The target is a DUF2283 domain-containing protein from a Candidatus Woesearchaeota archaeon, or possibly one domain of it: MESKHLDARGKGEYTYDFRNDILLFKIKNREYNMSIEFENLVVDIDKEGFITGLRIFDASQLFKLSKIALNKVRSFEFNTKVETGDKKEKVITIQLRFVPMLRNKPMIKQGQDIVREAFSSQIKNSEVLCTVA

Our starting design is a 73-residue helical minibinder: DKEREREIKLLEKMLERAKKEFKDREKEIKKLEKLIKEAKKKKGKESLEMLRKAARYLARKFPFGYEEYLKAQ

Backbone model:
Amino acid sequence: MESKHLDARGKGEYTYDFRNDILLFKIKNREYNMSIEFENLVVDIDKEGFITGLRIFDASQLFKLSKIALNKVRSFEFNTKVETGDKKEKVITIQLRFVPMLRNKPMIKQGQDIVREAFSSQIKNSEVLCTVA
Amino acid sequence: DKEREREIKLLEKMLERAKKEFKDREKEIKKLEKLIKEAKKKKGKESLEMLRKAARYLARKFPFGYEEYLKAQ
């Protein structure tokens, strides 16, 4: 199966919704088409089926960090891979890495690896690398 | 109670935008509207908790409206 590699280094945006504890990773200048929803994660894709952003609910619980620690980052990166599994499901692997800033000091690099499965014809096999602008 | 009134106005604005942009998503728009209406019937912390549920639903279902909501924060 063909897989598209998308380089979005330097095109990423990080937003933290402190009130609602929702973390947003967005690739600049990409047109949104639709979303694939999971329990605590929403994956946004364009019309071609390639990932444009991530929305993570209850982010402080996922990363086991205070909400204050999520307010500012020195840097962030996400790397997503979409593959087709043996049962024709789409397997979405998301690697998140970032350096929070707490009281103007960088913390130790934080990260999570998330794997989700979807039966969707809308998302396409790909690899997307995005880092802060 | 300034926080409550400000949040109501903001979420109502995003509801109106959702209605204009997503006419074929009637069920989801009705749910957002219901959450806002229920928050209006409540007071204090209970109202704010219901408004939080509305904001999270907006964030899940209406990404453009949610972006505007965040910018207005």

The site on the target is mostly strand surface, with nonpolar Ile22, Leu24 and Phe57 among charged residues such as Asp17, Lys26, Glu37 and Arg55. Loops contribute Tyr32 and Asp58, and a helical stretch presents Arg19 and Asn20. Every structure and binding effect we will see is computed, not measured.

## Mutant 1

We begin with Arg60Lys + Tyr69Leu. The binder's Arg60 forms a salt bridge with target Glu37, hydrogen-bonds to the backbone of Phe38 and Glu39, and rests against Val42 and Phe57. Its Tyr69 hydrogen-bonds to target Asn20.

Should the binder carry both changes, its predicted affinity falls. Lysine keeps the backbone bonds but loses the salt bridge, and leucine, which has no hydroxyl, lets go of Asn20. Either loss could be responsible.

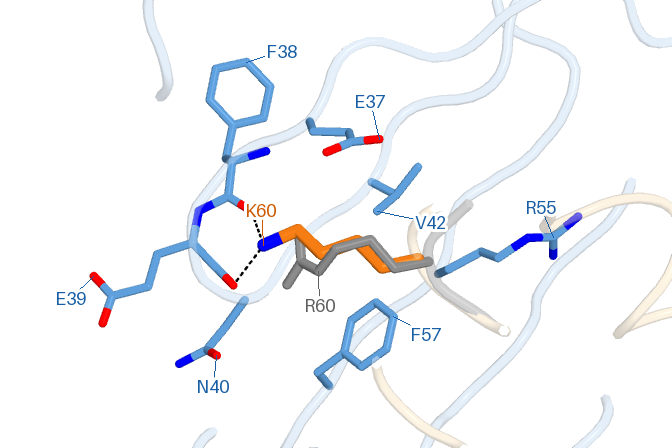
Arg60Lys near target Glu37, Phe38 and Glu39, with the old side chain gray, the new one orange and target residues blue. Each close-up shows one of several predicted models, with close polar atoms joined by dashes; a bond that most other predictions lack is treated as absent in the text.

## Mutant 2

Next comes Glu3Tyr + Tyr66Leu. Glu3 pairs with target Arg19, while Tyr66 hydrogen-bonds to target Asp17 and lies against Leu24.

In the model, this mutant performs worse than the best design so far, still our starting one. Tyr3 hydrogen-bonds to Arg19 but offers no opposite charge. Leu66 touches Ile22 and Leu24 but cannot bond to Asp17. The surrendered polar interactions may outweigh their replacements.

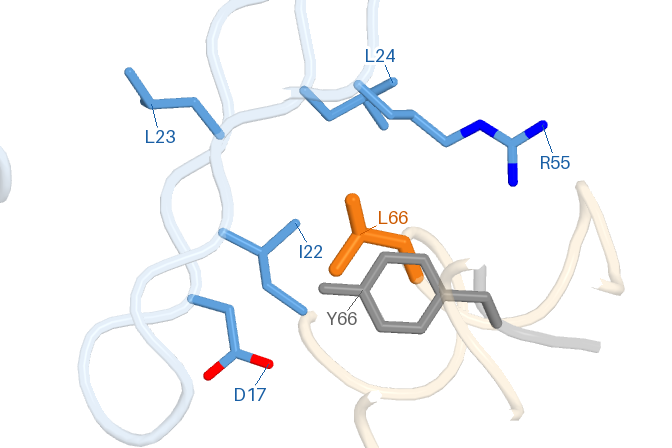
Tyr66Leu beside target Asp17, Ile22 and Leu24.

## Mutant 3

Now take Arg60Lys + Leu70Lys. Arg60 pairs with target Glu37, and Leu70 sits against target Asp17 and Leu24.

The binder's predicted grip is greatly loosened, and the model cannot place it with confidence. Lys60 did find a place in the first mutant, so suspicion falls on putting a charge beside nonpolar Leu24, though neither change is tested alone.

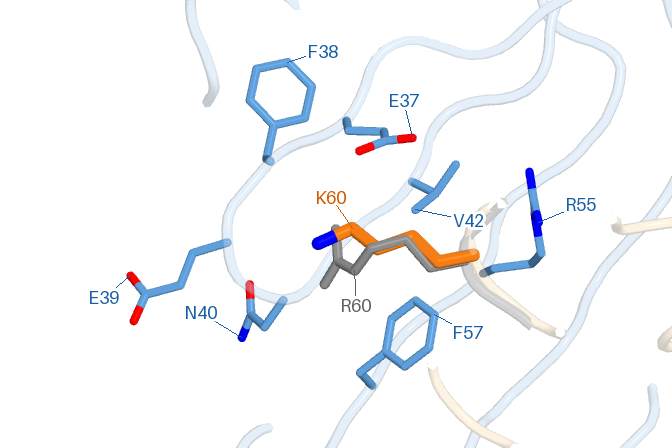
Arg60Lys near target Glu37, Val42 and Phe57.

## Mutant 4

In Arg52Ile + Arg56Gln, both original arginines hydrogen-bond to the backbone of target Asn20. Arg56 also touches Phe57 and forms a salt bridge with Asp58.

Swapped in together, these changes boost predicted binding, and we carry both forward in a new best design so far. Ile52 packs against Asn20, as does the binder's Ala55. Gln56 keeps the backbone bond and the Phe57 contact, hydrogen-bonds to Asp58 and adds Ile22. Closer packing, with less positive charge near target Arg19, may explain the gain, even though binder Glu3 loses its hold on that arginine.

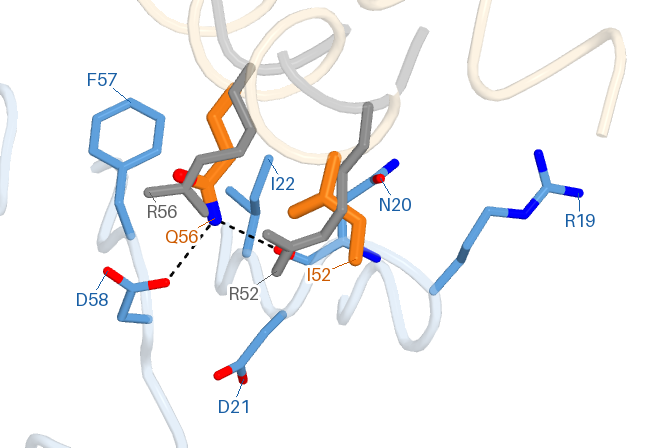
Arg52Ile + Arg56Gln near target Asn20, Ile22, Phe57 and Asp58.

## Mutant 5

Arg60Trp + Pro63Phe replaces the arginine bonded to target Glu37 and its neighboring backbone, along with the proline resting on target Tyr32.

With these changes, affinity is expected to fall sharply, and no reliable binding arrangement emerges. Tryptophan cannot form a salt bridge, and the large rings may simply not fit.

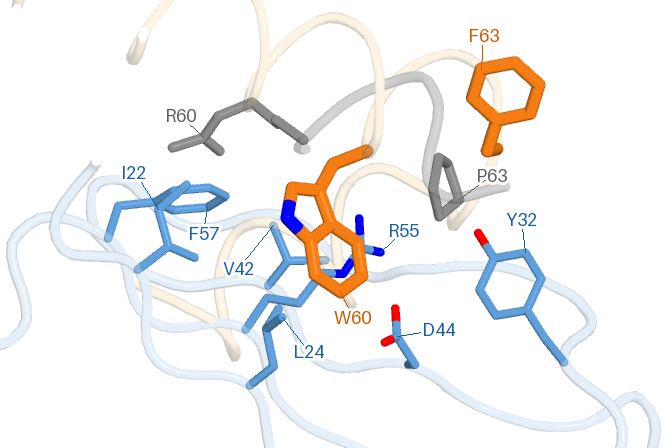
Arg60Trp + Pro63Phe, laid onto the earlier design's pose, near target Tyr32, Arg55 and Phe57.

## Mutant 6

Consider Ile52Gln + Tyr66Ile. Ile52 leans on target Asn20, and Tyr66 now spans target Asp17, Ile22 and Leu24.

This mutant is predicted to perform far worse than the best design so far, and its position on the target is uncertain. Isoleucine lacks the tyrosine's reach and hydroxyl, which could matter, but so could the change at 52.

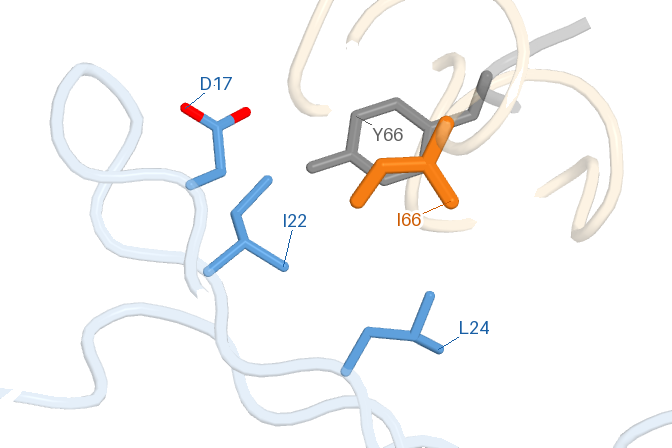
Tyr66Ile beside target Asp17, Ile22 and Leu24.

## Mutant 7

Tyr66Ile + Leu70Phe alters neighboring turns of the binder's fourth helix. Tyr66 hydrogen-bonds to target Asp17, and Leu70 lies against that same aspartate.

The modelled grip is much weakened, again with no dependable placement. Ile66 is common to this mutant and the previous one, which suggests that nonpolar bulk is a poor substitute for the tyrosine.

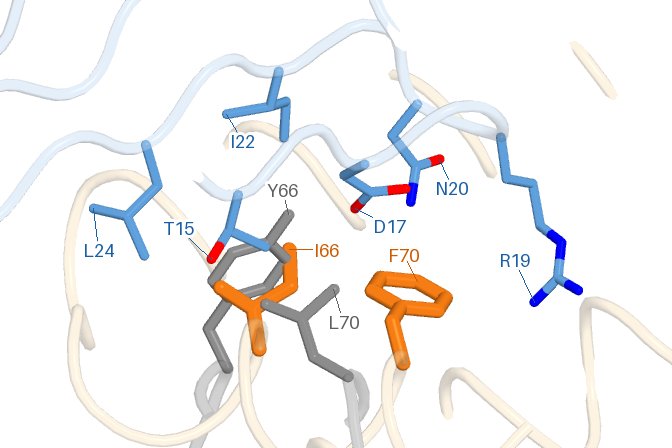
Tyr66Ile + Leu70Phe near target Asp17, Ile22 and Leu24.

## Mutant 8

With Ile52Leu + Ala55Leu, we change the binder residues that flank target Asn20 and pack against it.

Together they severely impair predicted binding. Leu52 contacts Arg19 instead, Leu55 only grazes Asn20, and the binder's Gln56 loses Phe57 and Asp58. Extra bulk at 55 may push the helix off its seat, or the branching at 52 may matter.

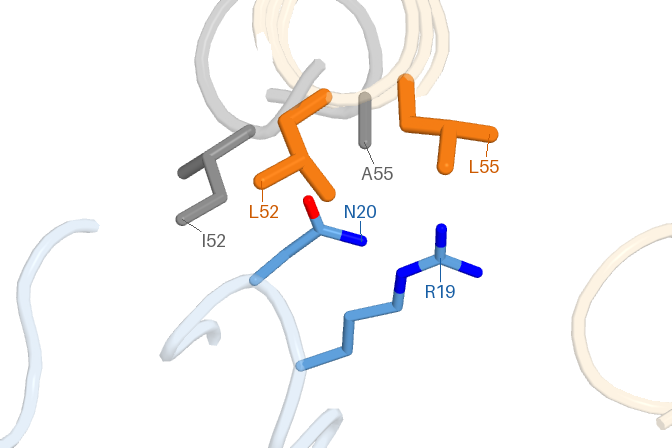
Ile52Leu + Ala55Leu beside target Arg19 and Asn20.

## Mutant 9

Next is Ile52Lys + Gln56Arg. Ile52 touches target Asn20, while Gln56 links that residue's backbone with target Ile22, Phe57 and Asp58.

Should the binder take both, its computed affinity drops. Lys52 still touches Asn20, and Arg56 restores the Asp58 salt bridge, but packing on Ile22 and Phe57 from this position disappears. As in the fourth mutant, an uncharged pair seems preferable: a salt bridge need not repay lost packing.

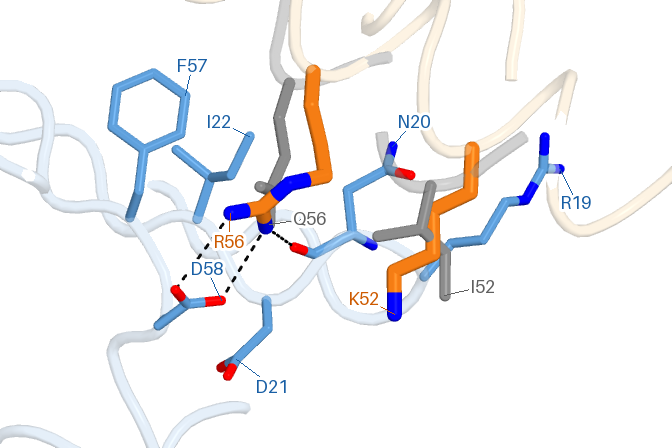
Ile52Lys + Gln56Arg near target Asn20, Ile22, Phe57 and Asp58.

## Mutant 10

In Leu51Gln + Ala59Met, the original leucine only brushes target Asn20. Ala59 sits against target Phe57, and its backbone hydrogen-bonds to target Arg55.

The mutant fares worse in prediction than the best design so far. Gln51 bonds to Arg19, and Met59 keeps the backbone bond while trading Phe57 for Ile22. The binder's Tyr66 loses both Ile22 and its Asp17 bond, so methionine may be crowding it.

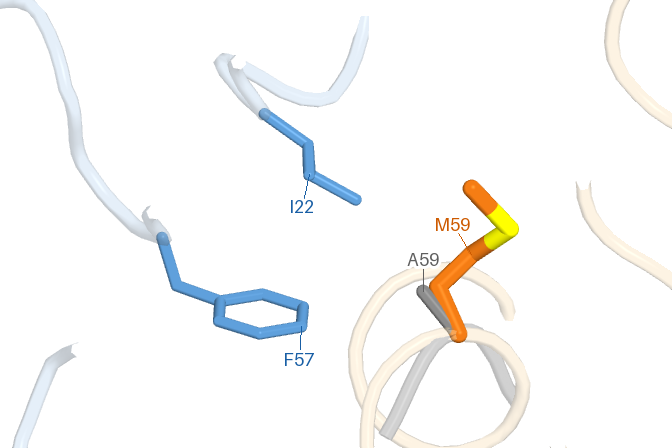
Ala59Met beside target Ile22 and Phe57.

## Mutant 11

Arg60Ile + Tyr69Lys replaces the binder's partner for target Glu37 and its fourth-helix hydrogen bond to target Asn20.

The expected grip is loosened drastically, leaving no trustworthy model of the complex. Isoleucine has no side-chain donors for Glu37 or the adjoining backbone, a plausible cause, although Lys69 may contribute.

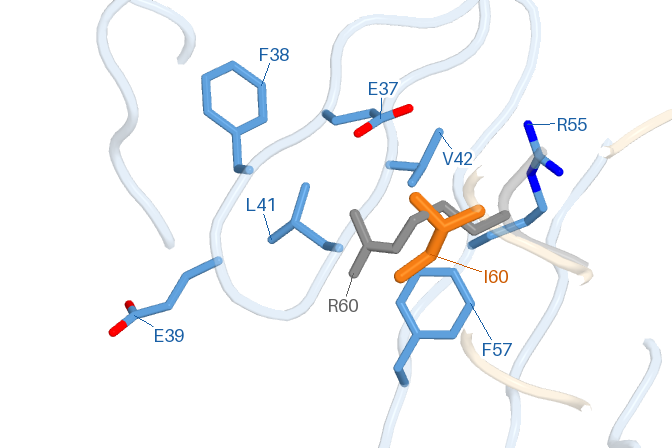
Arg60Ile near target Glu37, Phe38, Glu39 and Phe57.

## Mutant 12

Now we try Glu67Pro + Tyr69Leu. Glu67 forms a salt bridge with target Lys26, and Tyr69 bonds to target Asn20.

These changes badly impair modelled binding, and the binder finds no convincing position. Neither new side chain can make the old bond, and proline, lacking a backbone amide hydrogen, may also distort the helix.

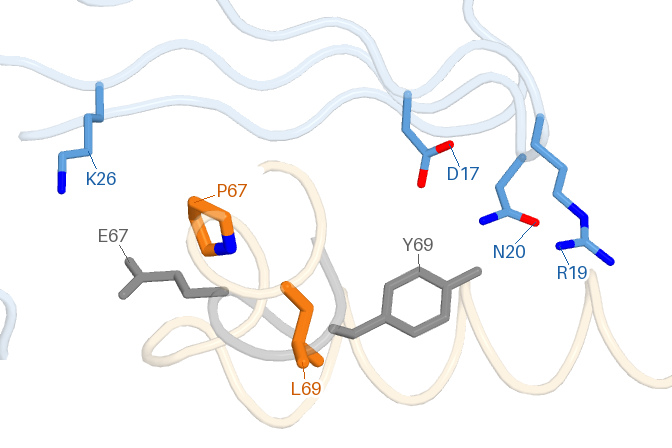
Glu67Pro + Tyr69Leu near target Asn20 and Lys26.

## Mutant 13

Pro63Glu + Phe64Met changes the start of the binder's fourth helix, where both rings rest on target Tyr32.

With this pair, predicted affinity falls steeply, and the docking is unresolved. Flexible side chains probably cover Tyr32 less well, and losing proline may relax the junction between the helices.

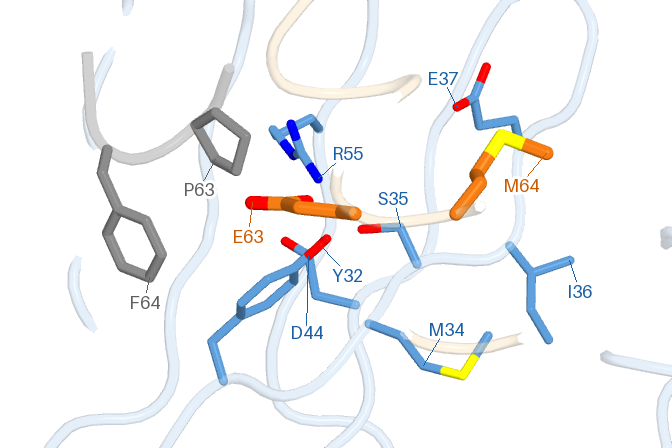
Pro63Glu + Phe64Met, laid onto the earlier design's pose, near target Tyr32 and Arg55.

## Mutant 14

Ile52Thr + Ala55Arg returns us to the binder residues packed around target Asn20.

This mutant is computed to perform far worse than the best design so far. Thr52 scarcely reaches Asn20. The binder's new Arg55 hydrogen-bonds to it but brings positive charge close to target Arg19, and binder Gln56 loses Ile22, Phe57 and Asp58. Crowding and repulsion are both plausible.

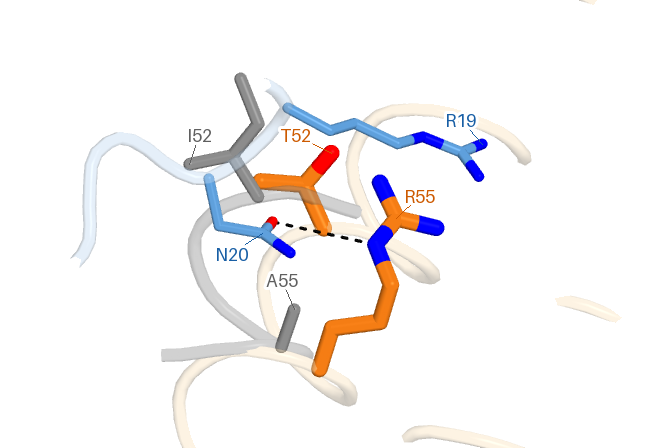
Ile52Thr + Ala55Arg beside target Arg19 and Asn20.

## Mutant 15

Take Phe64Tyr + Tyr66Arg. Phe64 lies on target Tyr32, and Tyr66 bonds to target Asp17 while covering Ile22 and Leu24.

The predicted grip is loosened, and the binder shifts on the target. Tyr64 makes only glancing contact with target Arg55. Arg66 hardly meets Asp17, despite their opposite charges, and leaves Ile22 and Leu24. Charge alone seems unable to replace the tyrosine's fit.

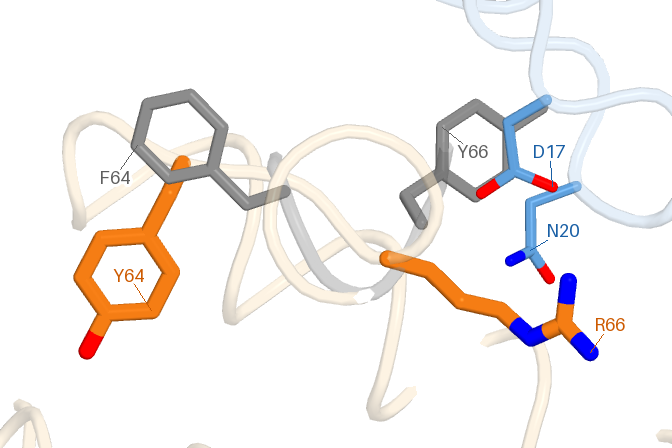
Phe64Tyr + Tyr66Arg, with the old binder laid onto the new pose, near target Asp17 and Asn20.

## Mutant 16

Glu7Gln + Phe22Asn changes a residue in the binder's first helix and another in a loop. Neither has a lasting contact with the target.

Swapped into the best design so far, the pair greatly boosts predicted binding, and we keep both. Gln7 packs against target Arg19, and the binder's Glu3 recovers its salt bridge there. Asn22 stays off the interface. A better-seated Arg19 may help, but these contacts hardly explain so large a gain, and an indirect effect of the loop change remains possible.

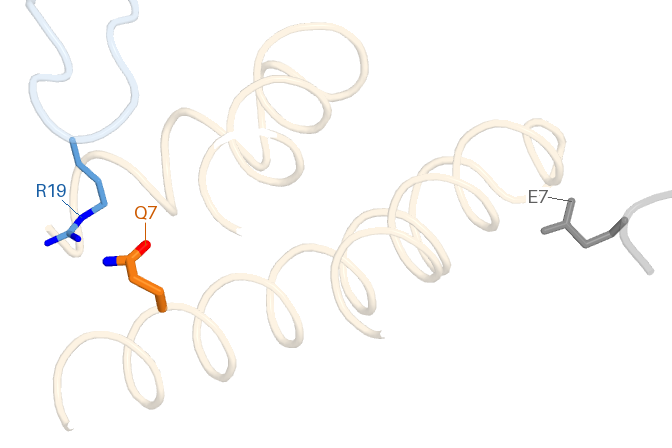
Glu7Gln, with the old binder laid onto the new pose, beside target Arg19.

## Mutant 17

Next, Gln7Leu + Leu51Trp. Gln7 lies against target Arg19, and Leu51 just skims target Asn20.

Should the binder carry these, its expected affinity plunges. Leu7 loses Arg19, Trp51 makes little contact with it, and the binder's Ile52 and Ala55 come away from Asn20. The large indole may disturb this corner, or position 7 may need a polar group.

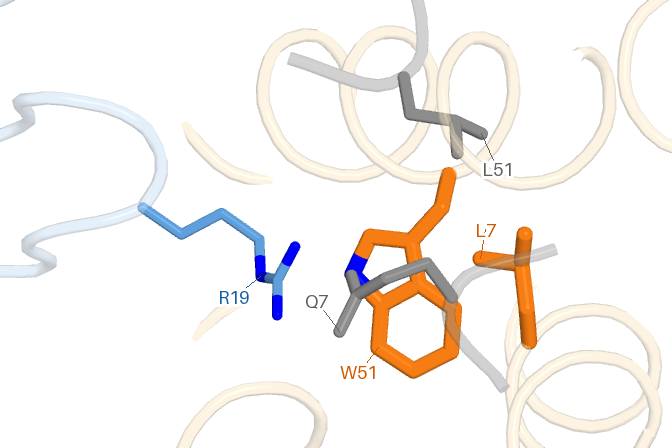
Gln7Leu + Leu51Trp near target Arg19.

## Mutant 18

In Pro63Val + Tyr69His, the proline packs against target Tyr32 and Arg55, and the tyrosine bonds to target Asn20.

The mutant performs worse in the model than the best design so far. Valine keeps the proline's contacts, while the shorter histidine only grazes Asn20. The missing hydrogen bond is the visible suspect, though proline's rigidity may also count.

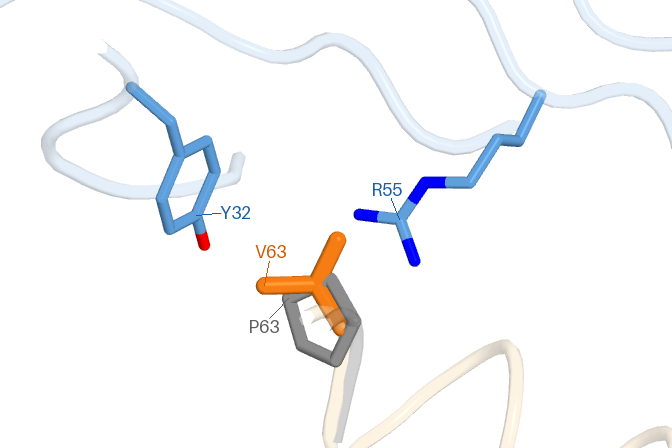
Pro63Val beside target Tyr32 and Arg55.

## Mutant 19

Glu3Arg + Ile52Asp replaces the glutamate paired with target Arg19 and the isoleucine resting on target Asn20.

The computed grip is greatly loosened. Asp52 takes over the salt bridge to Arg19, but Arg3 puts a like charge nearby. The binder's Gln7 loses Arg19, its Ala55 loses Asn20, and Gln56 trades its bond to the Asn20 backbone for one to the side chain. Repulsion and disturbed packing probably outweigh the relocated bridge.

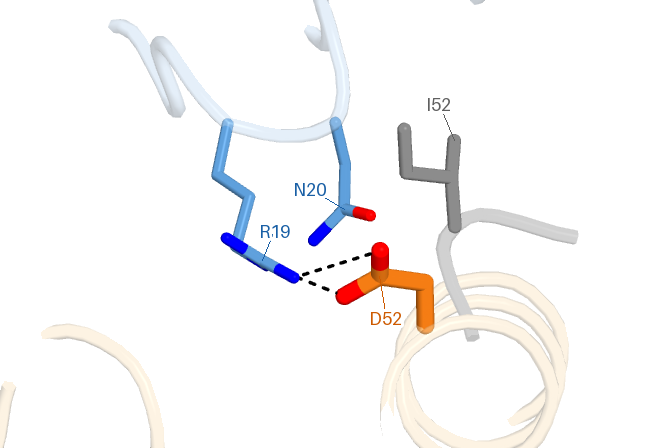
Ile52Asp beside target Arg19 and Asn20.

## What this target wants

The best design overall is mutant 16, carrying Glu7Gln + Phe22Asn + Arg52Ile + Arg56Gln. It has a confidently modelled interface and is predicted to bind far better than the start.

Here is its sequence: DKERERQIKLLEKMLERAKKENKDREKEIKKLEKLIKEAKKKKGKESLEMLIKAAQYLARKFPFGYEEYLKAQ

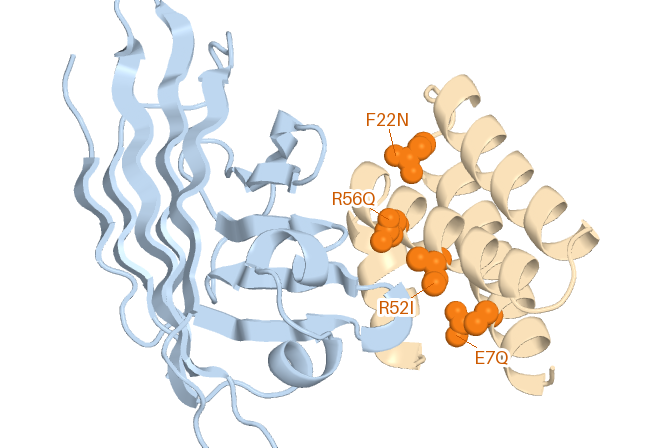
The whole final complex, with the target pale blue, the binder pale orange and side chains that differ from the start as orange spheres.

Because the changes come in pairs, preferences at single positions are inferences. On the binder's third helix, the predictions favor uncharged packing around target Asn20: isoleucine at 52, a small alanine at 55, and glutamine at 56 reaching across to Ile22, Phe57 and Asp58. They favor alanine at 59 against Phe57, and arginine at 60 to engage both Glu37 and the neighboring backbone.

On the fourth helix, they favor Pro63 and Phe64 over target Tyr32, Glu67 opposite Lys26, and leucine at 70. Tyrosine suits both 66, where it combines a bond to Asp17 with packing on Ile22 and Leu24, and 69, where it reaches Asn20. On the first helix, acidic Glu3 and neutral Gln7 suit target Arg19, with Asn22 retained in the binder's loop.

The predictions argue against added positive charge near target Arg19, extra bulk at binder positions 51, 55 and 59, proline at 67, and gaining a salt bridge at the expense of close packing.